# A Strand-Pairing Minibinder at the Edge Strand and Long Helix of an SRPBCC Domain

## The Target Surface and the Starting Design

A lone arginine stands out on the target's exposed strand, its positive charge set in a run of otherwise uncharged residues. The target is the SRPBCC domain-containing protein from Sandarakinorhabdus, and the binder is a minibinder of 68 residues. In this chapter, structures and binding effects alike are inferred by computation, not observed.

Target sequence: MWRALTNWSNWWDKAHSYSVKAEAIHLDPRGGGLLLERWDKNSVQHAVVLSAVAPSSLRMSGGFGQLQALPVNAILDFSLRGEGSGTQLTMTYRVAGTAANNLDTLAVPVDSVMSEGFSRLLNYAATGKP

Starting binder sequence: GPDLVEFEITPSVWISAEALAPPAKRADDDDDDDDDDDDEDERELRRLLRRMRRRLRIRMLNDRAGRQ

The arginine is R94 of the target. In the starting model, strand 1 of the binder (positions 3 to 15) ran alongside the target strand that holds it, and the two were joined by backbone hydrogen bonds. Side chains alternated along strand 1. Binder V5, F7, I9 and V13 faced the greasy side of a target helix, with L103, A107, V110, F118 and L122, while binder E6, E8, S12 and W14 lay over the target strand itself. Binder E8 formed a salt bridge with R94. Strand 2 of the binder added R54, which paired with target D111, and L56, which covered A107 and V108.

## Charges and Greasy Contacts along the Two Binder Strands

A quick pass on four mutations, E to I at position 6, E to G at position 8, R to G at position 54 and M to R at position 60, suggested a large loss of predicted binding, and the baseline stood. E6 had rested on target A96, E8 had paired with R94, R54 with D111, and M60 had lain against D104. The variant's modelled pose was too uncertain to show what replaced these contacts. Glycine at position 8 has no charge to offer R94, which may have contributed.

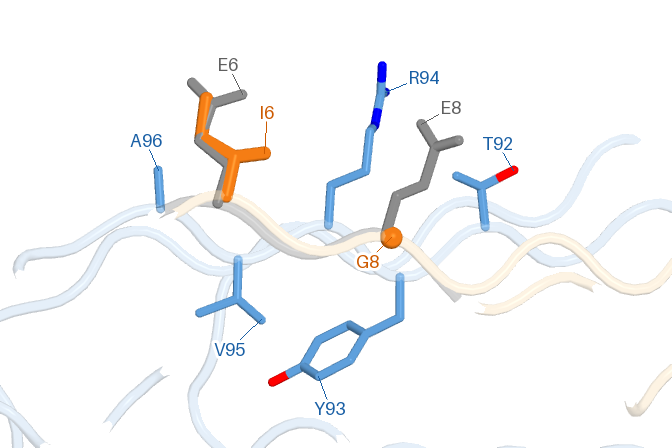
Close-up of E to G at position 8 and E to I at position 6, with the old side chain in gray, the new one in orange and target residues T92, Y93, R94, V95 and A96 in blue. Only one of the repeated predictions is pictured each time, with dashes for its possible hydrogen bonds; the text goes by what most predictions agree on, which may be fewer bonds.

Bearing L to A at position 4, E to L at position 6, I to H at position 9 and S to H at position 12, the binder was predicted to bind far less strongly, so the baseline was kept. L4 had touched target T98, E6 had touched A96, and S12 had touched T90. I9 had sat among Y93, V110 and D111. Again no dependable pose emerged. Histidine is more polar than isoleucine, and was probably a poorer match for V110.

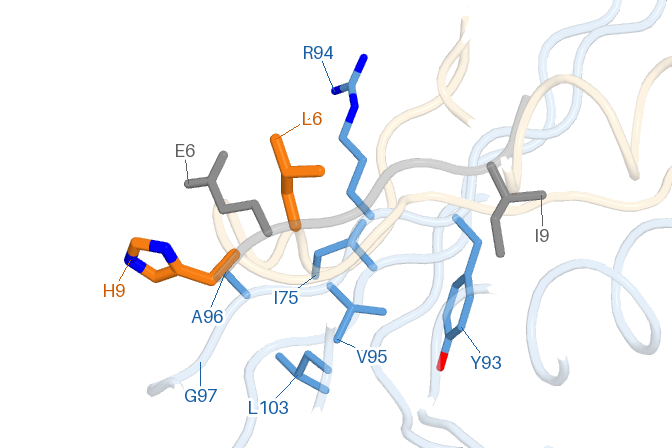
Close-up of I to H at position 9 and E to L at position 6, superimposed on the earlier design's pose, with target residues Y93, R94, V95, A96, G97 and L103 among those drawn.

What V to I at position 5, F to L at position 7, R to Y at position 54 and L to I at position 56 did to predicted binding, relative to the baseline, was to reduce it greatly; the baseline was retained. V5 had faced target A99, L103 and D104, and F7 had filled the space between V95, L103, A107 and V110. R54 had held D111 and S115, and L56 had covered A107, V108 and D111. The new pose was too unsure to interpret. Leucine lacks phenylalanine's ring, so position 7 may have been filled less well.

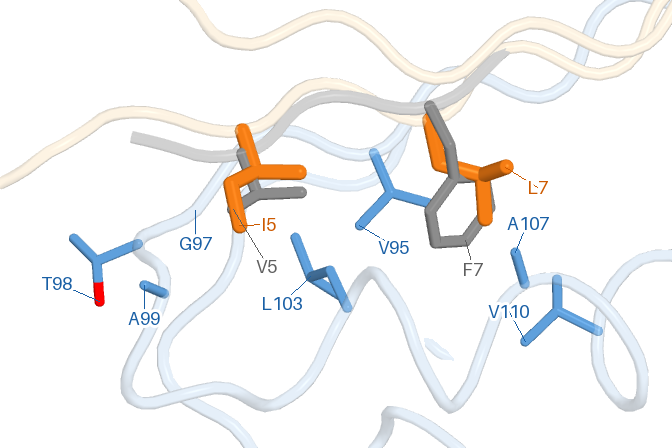
Close-up of V to I at position 5 and F to L at position 7, with target residues V95, G97, T98, A99, L103, A107 and V110.

## Positions 15, 11 and 13 of Strand 1

Once I to R at position 15 was introduced, alone, the predicted interaction between binder and target weakened, and the baseline did not change. The backbone bond between position 15 and target T87 survived, so the cost lay elsewhere. Binder L20 lost its contacts with target M1 and A125, while L45 and L49 gained contacts with L122 and S119. Binder R59 also came close to target R94, and repulsion between these positive charges may have outweighed the gains.

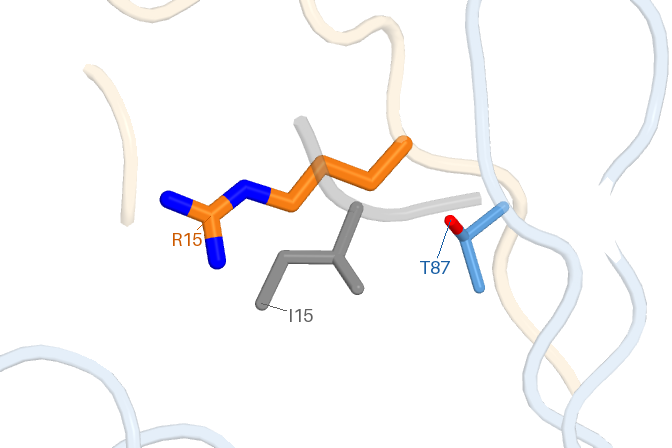
Close-up of I to R at position 15, with target residue T87.

A quick pass on P to N at position 11, also a single mutation, suggested a gain in predicted binding, and the variant became the baseline. Proline had rested on target M91 and F118. Asparagine kept the backbone bond with M91 and the contact with F118, and added a hydrogen bond to S115. Its polar amide probably suited the serine's hydroxyl better than proline's greasy ring did. Nearby, binder I9 reached M114, L49 reached S119 and M52 reached L122.

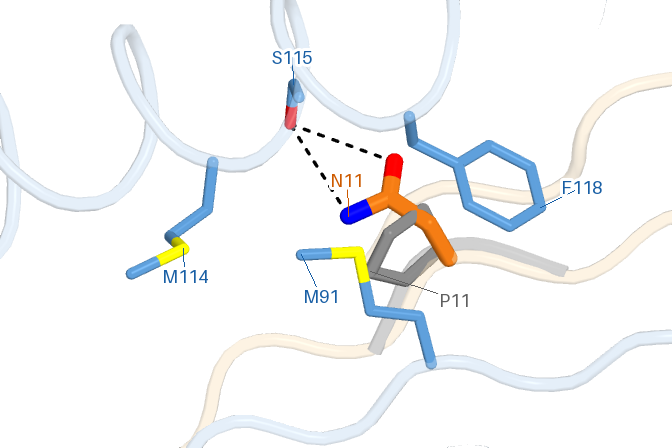
Close-up of P to N at position 11, with target residues M91, M114, S115 and F118.

Bearing E to L at position 6, N to L at position 11, V to P at position 13 and M to I at position 60, the binder was predicted to bind far less strongly, and the baseline was kept. L6 still met target A96, and I60 still grazed D104, as M60 had. L11 touched M91, S115 and F118 but lost the hydrogen bond to S115, which leucine's side chain cannot make; this may be part of the cost. P13 kept F118 and lost L122, though its backbone gained a bond to Q88. Binder S12 also gained hydrogen bonds to Q88 and T90, which evidently did not compensate.

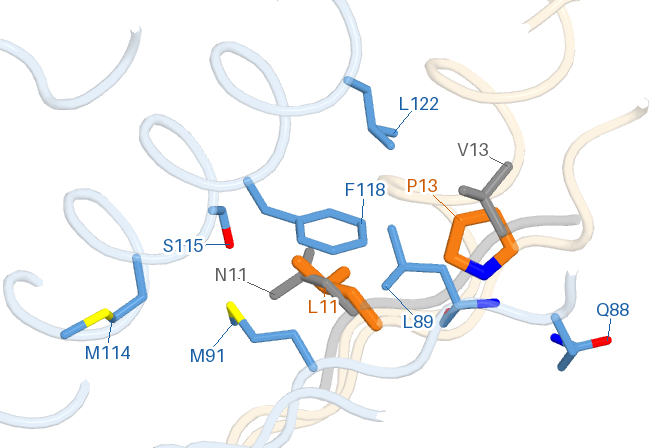
Close-up of N to L at position 11 and V to P at position 13, with target residues Q88, L89, M91, M114, S115, F118 and L122.

## From the Center of Strand 1 to Its Ends

What F to Q at position 7, E to Q at position 8, L to F at position 20 and L to Y at position 49 did to predicted binding, relative to the baseline, was to reduce it greatly, and the baseline remained. Q7 kept target V95 and A107 but lost L103 and V110, where a polar amide is likely to be a poor match. Q8 still lay along T92 and R94, without glutamate's negative charge. F20 exchanged A125 for T87, and Y49 exchanged S119 for A126 while bonding to the backbone of L122.

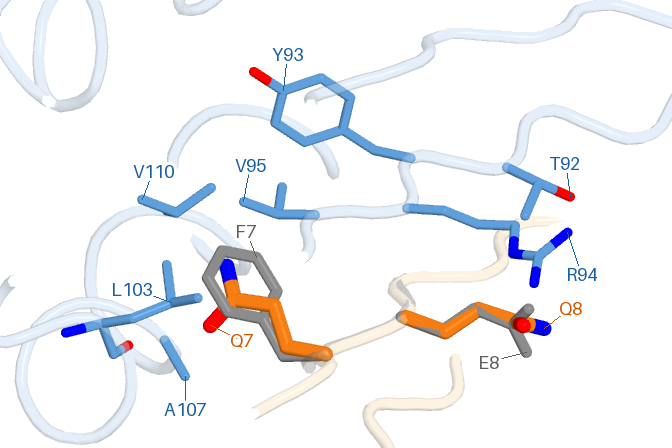
Close-up of F to Q at position 7 and E to Q at position 8, with target residues T92, Y93, R94, V95, L103, A107 and V110.

Once P to E at position 2, L to I at position 4, N to G at position 11 and A to N at position 19 were introduced, the predicted interaction weakened, and the baseline was unchanged. G11 kept only its backbone bond with target M91; the contacts with S115 and F118 disappeared with the side chain, a plausible source of the loss. I4 merely grazed G97 and T98, while positions 2 and 19 made only marginal contact before and after. S12 gained hydrogen bonds to Q88 and T90.

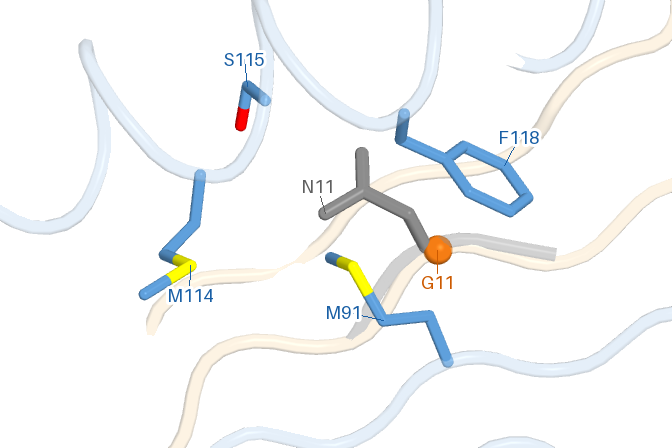
Close-up of N to G at position 11, with target residues M91, M114, S115 and F118.

A quick pass on L to A at position 4, tested alone, suggested that predicted binding was about the same, and the baseline was kept. Leucine's contact with target T98 shrank to a light touch on G97 and T98. Binder V5 took up contact with T98, which may have made good the difference.

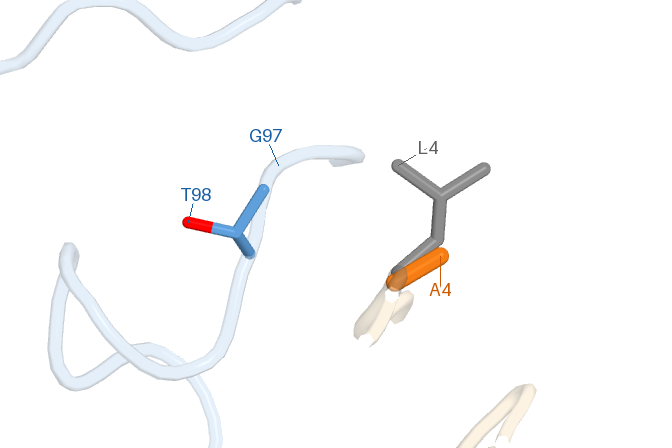
Close-up of L to A at position 4, with target residues G97 and T98.

Bearing F to M at position 7, N to P at position 11, A to L at position 19 and K to R at position 25, the binder was predicted to bind less strongly, and the baseline stood. P11 regained target M91 but gave up S115, undoing the exchange that had helped on its own; that reversal probably accounts for some of the loss. M7 lost L103 but kept V95, A107 and V110. L19 settled on A126, and position 25 had no lasting contact with either residue.

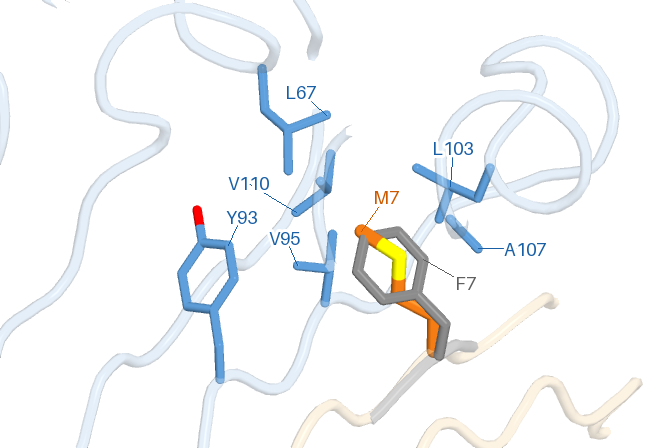
Close-up of F to M at position 7, with target residues L67, Y93, V95, L103, A107 and V110.

## The Start of Strand 1 and the Loop after It

What L to F at position 4, A to D at position 17, A to L at position 19 and L to F at position 61 did to predicted binding, relative to the baseline, was to improve it, and the variant became the baseline. F4 moved from target T98 to A96 and G97. D17 kept its backbone bond with S85 and now also lay against it. L19 covered A126, where alanine had only grazed it, and this larger greasy contact may have helped. Position 61 had no lasting contact before or after. The round could not show which mutation mattered.

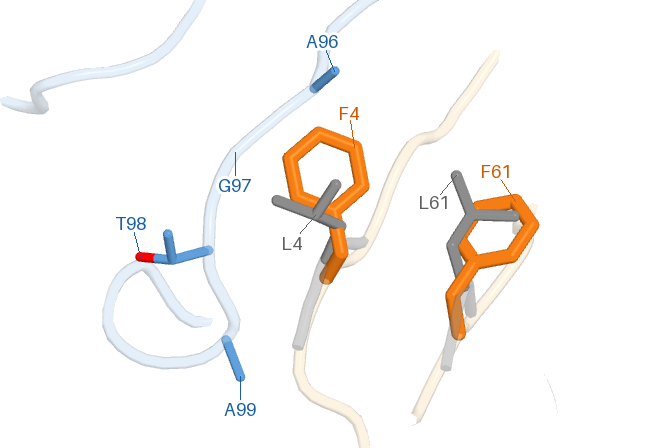
Close-up of L to F at positions 4 and 61, with target residues A96, G97, T98 and A99.

Once F to I at position 7, I to W at position 9, W to Q at position 14 and D to Q at position 17 were introduced, the predicted interaction weakened, and the baseline was retained. Q14 kept the bond to the backbone of target E83 but lost tryptophan's broad contact with E83, S85, G86, T87 and Q88, a likely contributor. I7 lost V95 and V110. W9 gained V95 and A107 but lost M114, and binder N11 let go of S115. Q17 held S85 as before.

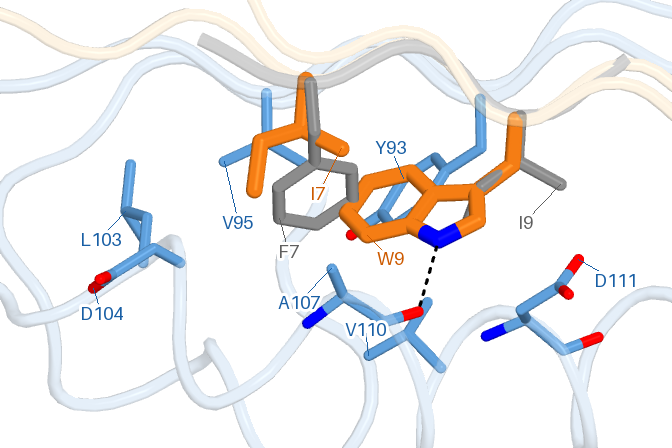
Close-up of I to W at position 9 and F to I at position 7, with target residues Y93, V95, L103, D104, A107, V110 and D111.

## Position 12 and Strand 2

A quick pass on S to V at position 12, tested alone, suggested that predicted binding was about the same, and the baseline did not change. Valine stayed on target T90 and added Q88, while binder W14 lost Q88 and N11 gained M91. Threonine carries both a methyl and a hydroxyl group, which may be why T90 tolerated either neighbor.

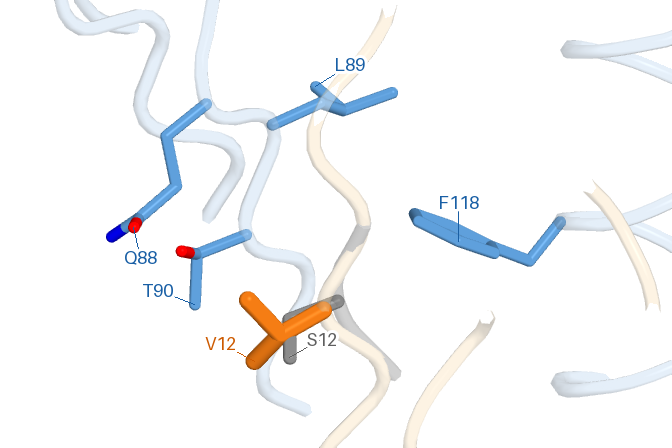
Close-up of S to V at position 12, with target residues Q88, L89, T90 and F118.

Bearing N to L at position 11, L to G at position 19, L to Y at position 49 and L to S at position 56, the binder was predicted to bind far less strongly, and the baseline was kept. S56 made a hydrogen bond to target D111 but no longer covered A107 and V108, for which serine is small and polar; this probably added to the loss. L11 again lost the bond to S115. G19 only skimmed A126, and Y49 left S119 and L122 for a slight touch on N123.

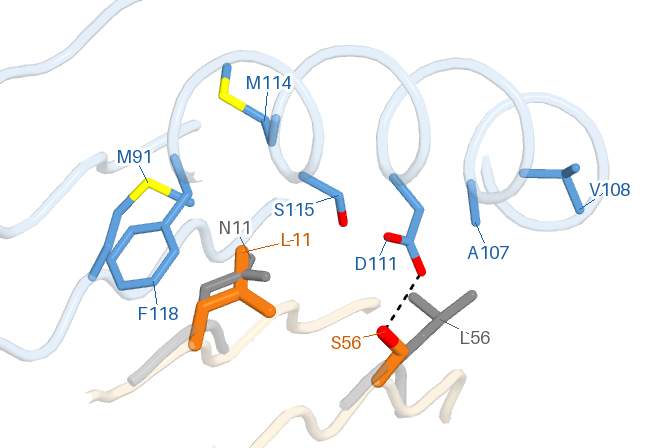
Close-up of N to L at position 11 and L to S at position 56, with target residues M91, A107, V108, D111, M114, S115 and F118.

What I to F at position 9, L to Q at position 45, R to K at position 54 and L to M at position 56 did to predicted binding, relative to the baseline, was to reduce it, and the baseline remained. F9 gained target A107 but lost M114, and binder N11 lost S115, as it had with tryptophan at position 9. A bulky ring there may crowd its surroundings. K54 kept its salt bridge with D111 and its hydrogen bond to S115. M56 kept only D111, and Q45 lost N123.

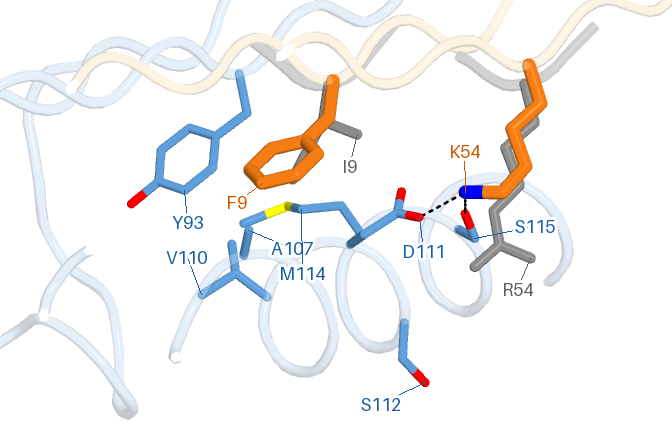
Close-up of I to F at position 9 and R to K at position 54, with target residues Y93, A107, V110, D111, S112, M114 and S115.

## Around Target F118 and L122

Once D to E at position 3, V to T at position 13, L to F at position 49 and M to L at position 52 were introduced, the predicted interaction strengthened, and the variant became the baseline. E3 kept its backbone bond with target A99. T13 stayed on F118 and L122, and its backbone gained a bond to Q88. F49 held S119 and L122 and added N123; its larger side chain may have helped. L52 kept F118 but lost L122. Binder R54 exchanged its bonds with D111 and S115 for one to S119. Credit could not be divided among the mutations.

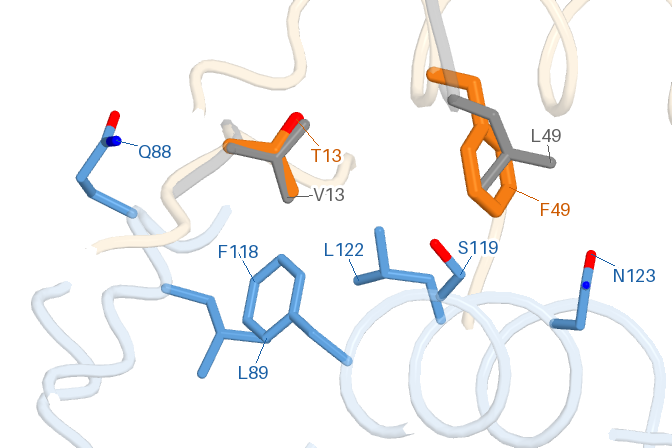
Close-up of V to T at position 13 and L to F at position 49, with target residues Q88, L89, F118, S119, L122 and N123.

A quick pass on P to M at position 2, F to Y at position 4, F to M at position 7 and L to I at position 48 suggested a loss of predicted binding, and the baseline stood. Y4 lost target A96 and only brushed G97. M7 and I48 kept their predecessors' contacts, and M2 still grazed A99. Binder V5 and I58 both lost D104, and R54 lost S119. These scattered changes do not clearly explain the result.

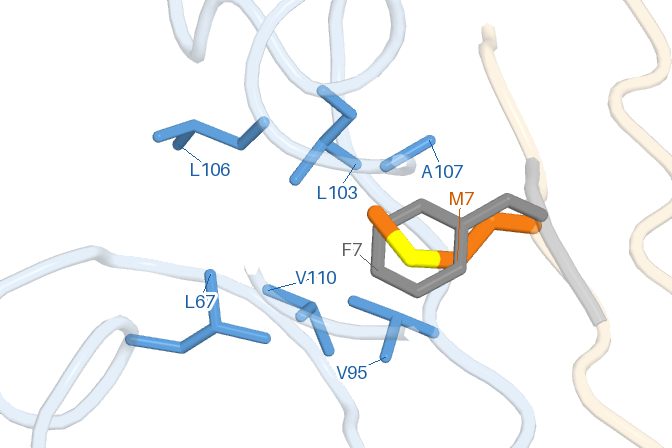
Close-up of F to M at position 7, with target residues L67, V95, L103, L106, A107 and V110.

## The Final Complex

The best design overall was the one that introduced E3, T13, F49 and L52. It was predicted to bind far better than the starting design, and its modelled interface was confident.

Final binder sequence: GPEFVEFEITNSTWISDELLAPPAKRADDDDDDDDDDDDEDERELRRLFRRLRRRLRIRMFNDRAGRQ

It kept the strand pairing and the salt bridge between binder E8 and target R94, and it carried N11 against S115.

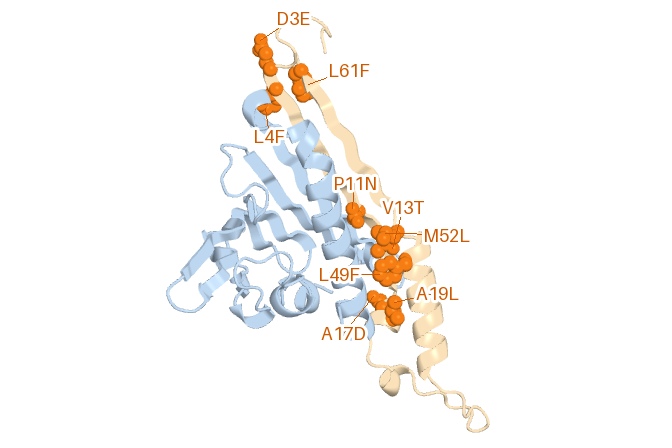
The whole final complex, with the target in pale blue, the binder in pale orange and the side chains that differ from the start as orange spheres.

## What This Site Asks of a Binder

The predictions favor a binder strand that pairs with the target strand from S85 to A99 and sends greasy side chains toward the helix. Position 7 favored phenylalanine against V95, L103, A107 and V110; leucine, glutamine, methionine and isoleucine all appeared in weaker sets, though never alone. Position 9 favored isoleucine over histidine, tryptophan and phenylalanine, with the same reservation.

The clearest lesson concerns position 11. Asparagine, beside S115, improved on proline when tested alone, and sets bearing leucine, glycine or proline there all fared worse. Position 15 is best left as isoleucine, since arginine alone was predicted to cost binding.

Other preferences are less certain, because the mutations came in groups. Glutamate at position 8 suits the positive charge of R94, and tryptophan at position 14 covers the strand near G86 and T87. On strand 2, arginine at position 54 and leucine at position 56 outlasted every replacement. Leucine at position 19, threonine at 13 and phenylalanine at 49 arrived in improved sets, whereas tyrosine at 49 appeared only in much weaker ones.

Positions 4 and 12 looked more forgiving, as alanine at 4 and valine at 12 each left predicted binding about the same. What the predictions advise against is polar or undersized side chains facing the helix, loss of the negative charge opposite R94, and a purely greasy residue beside S115.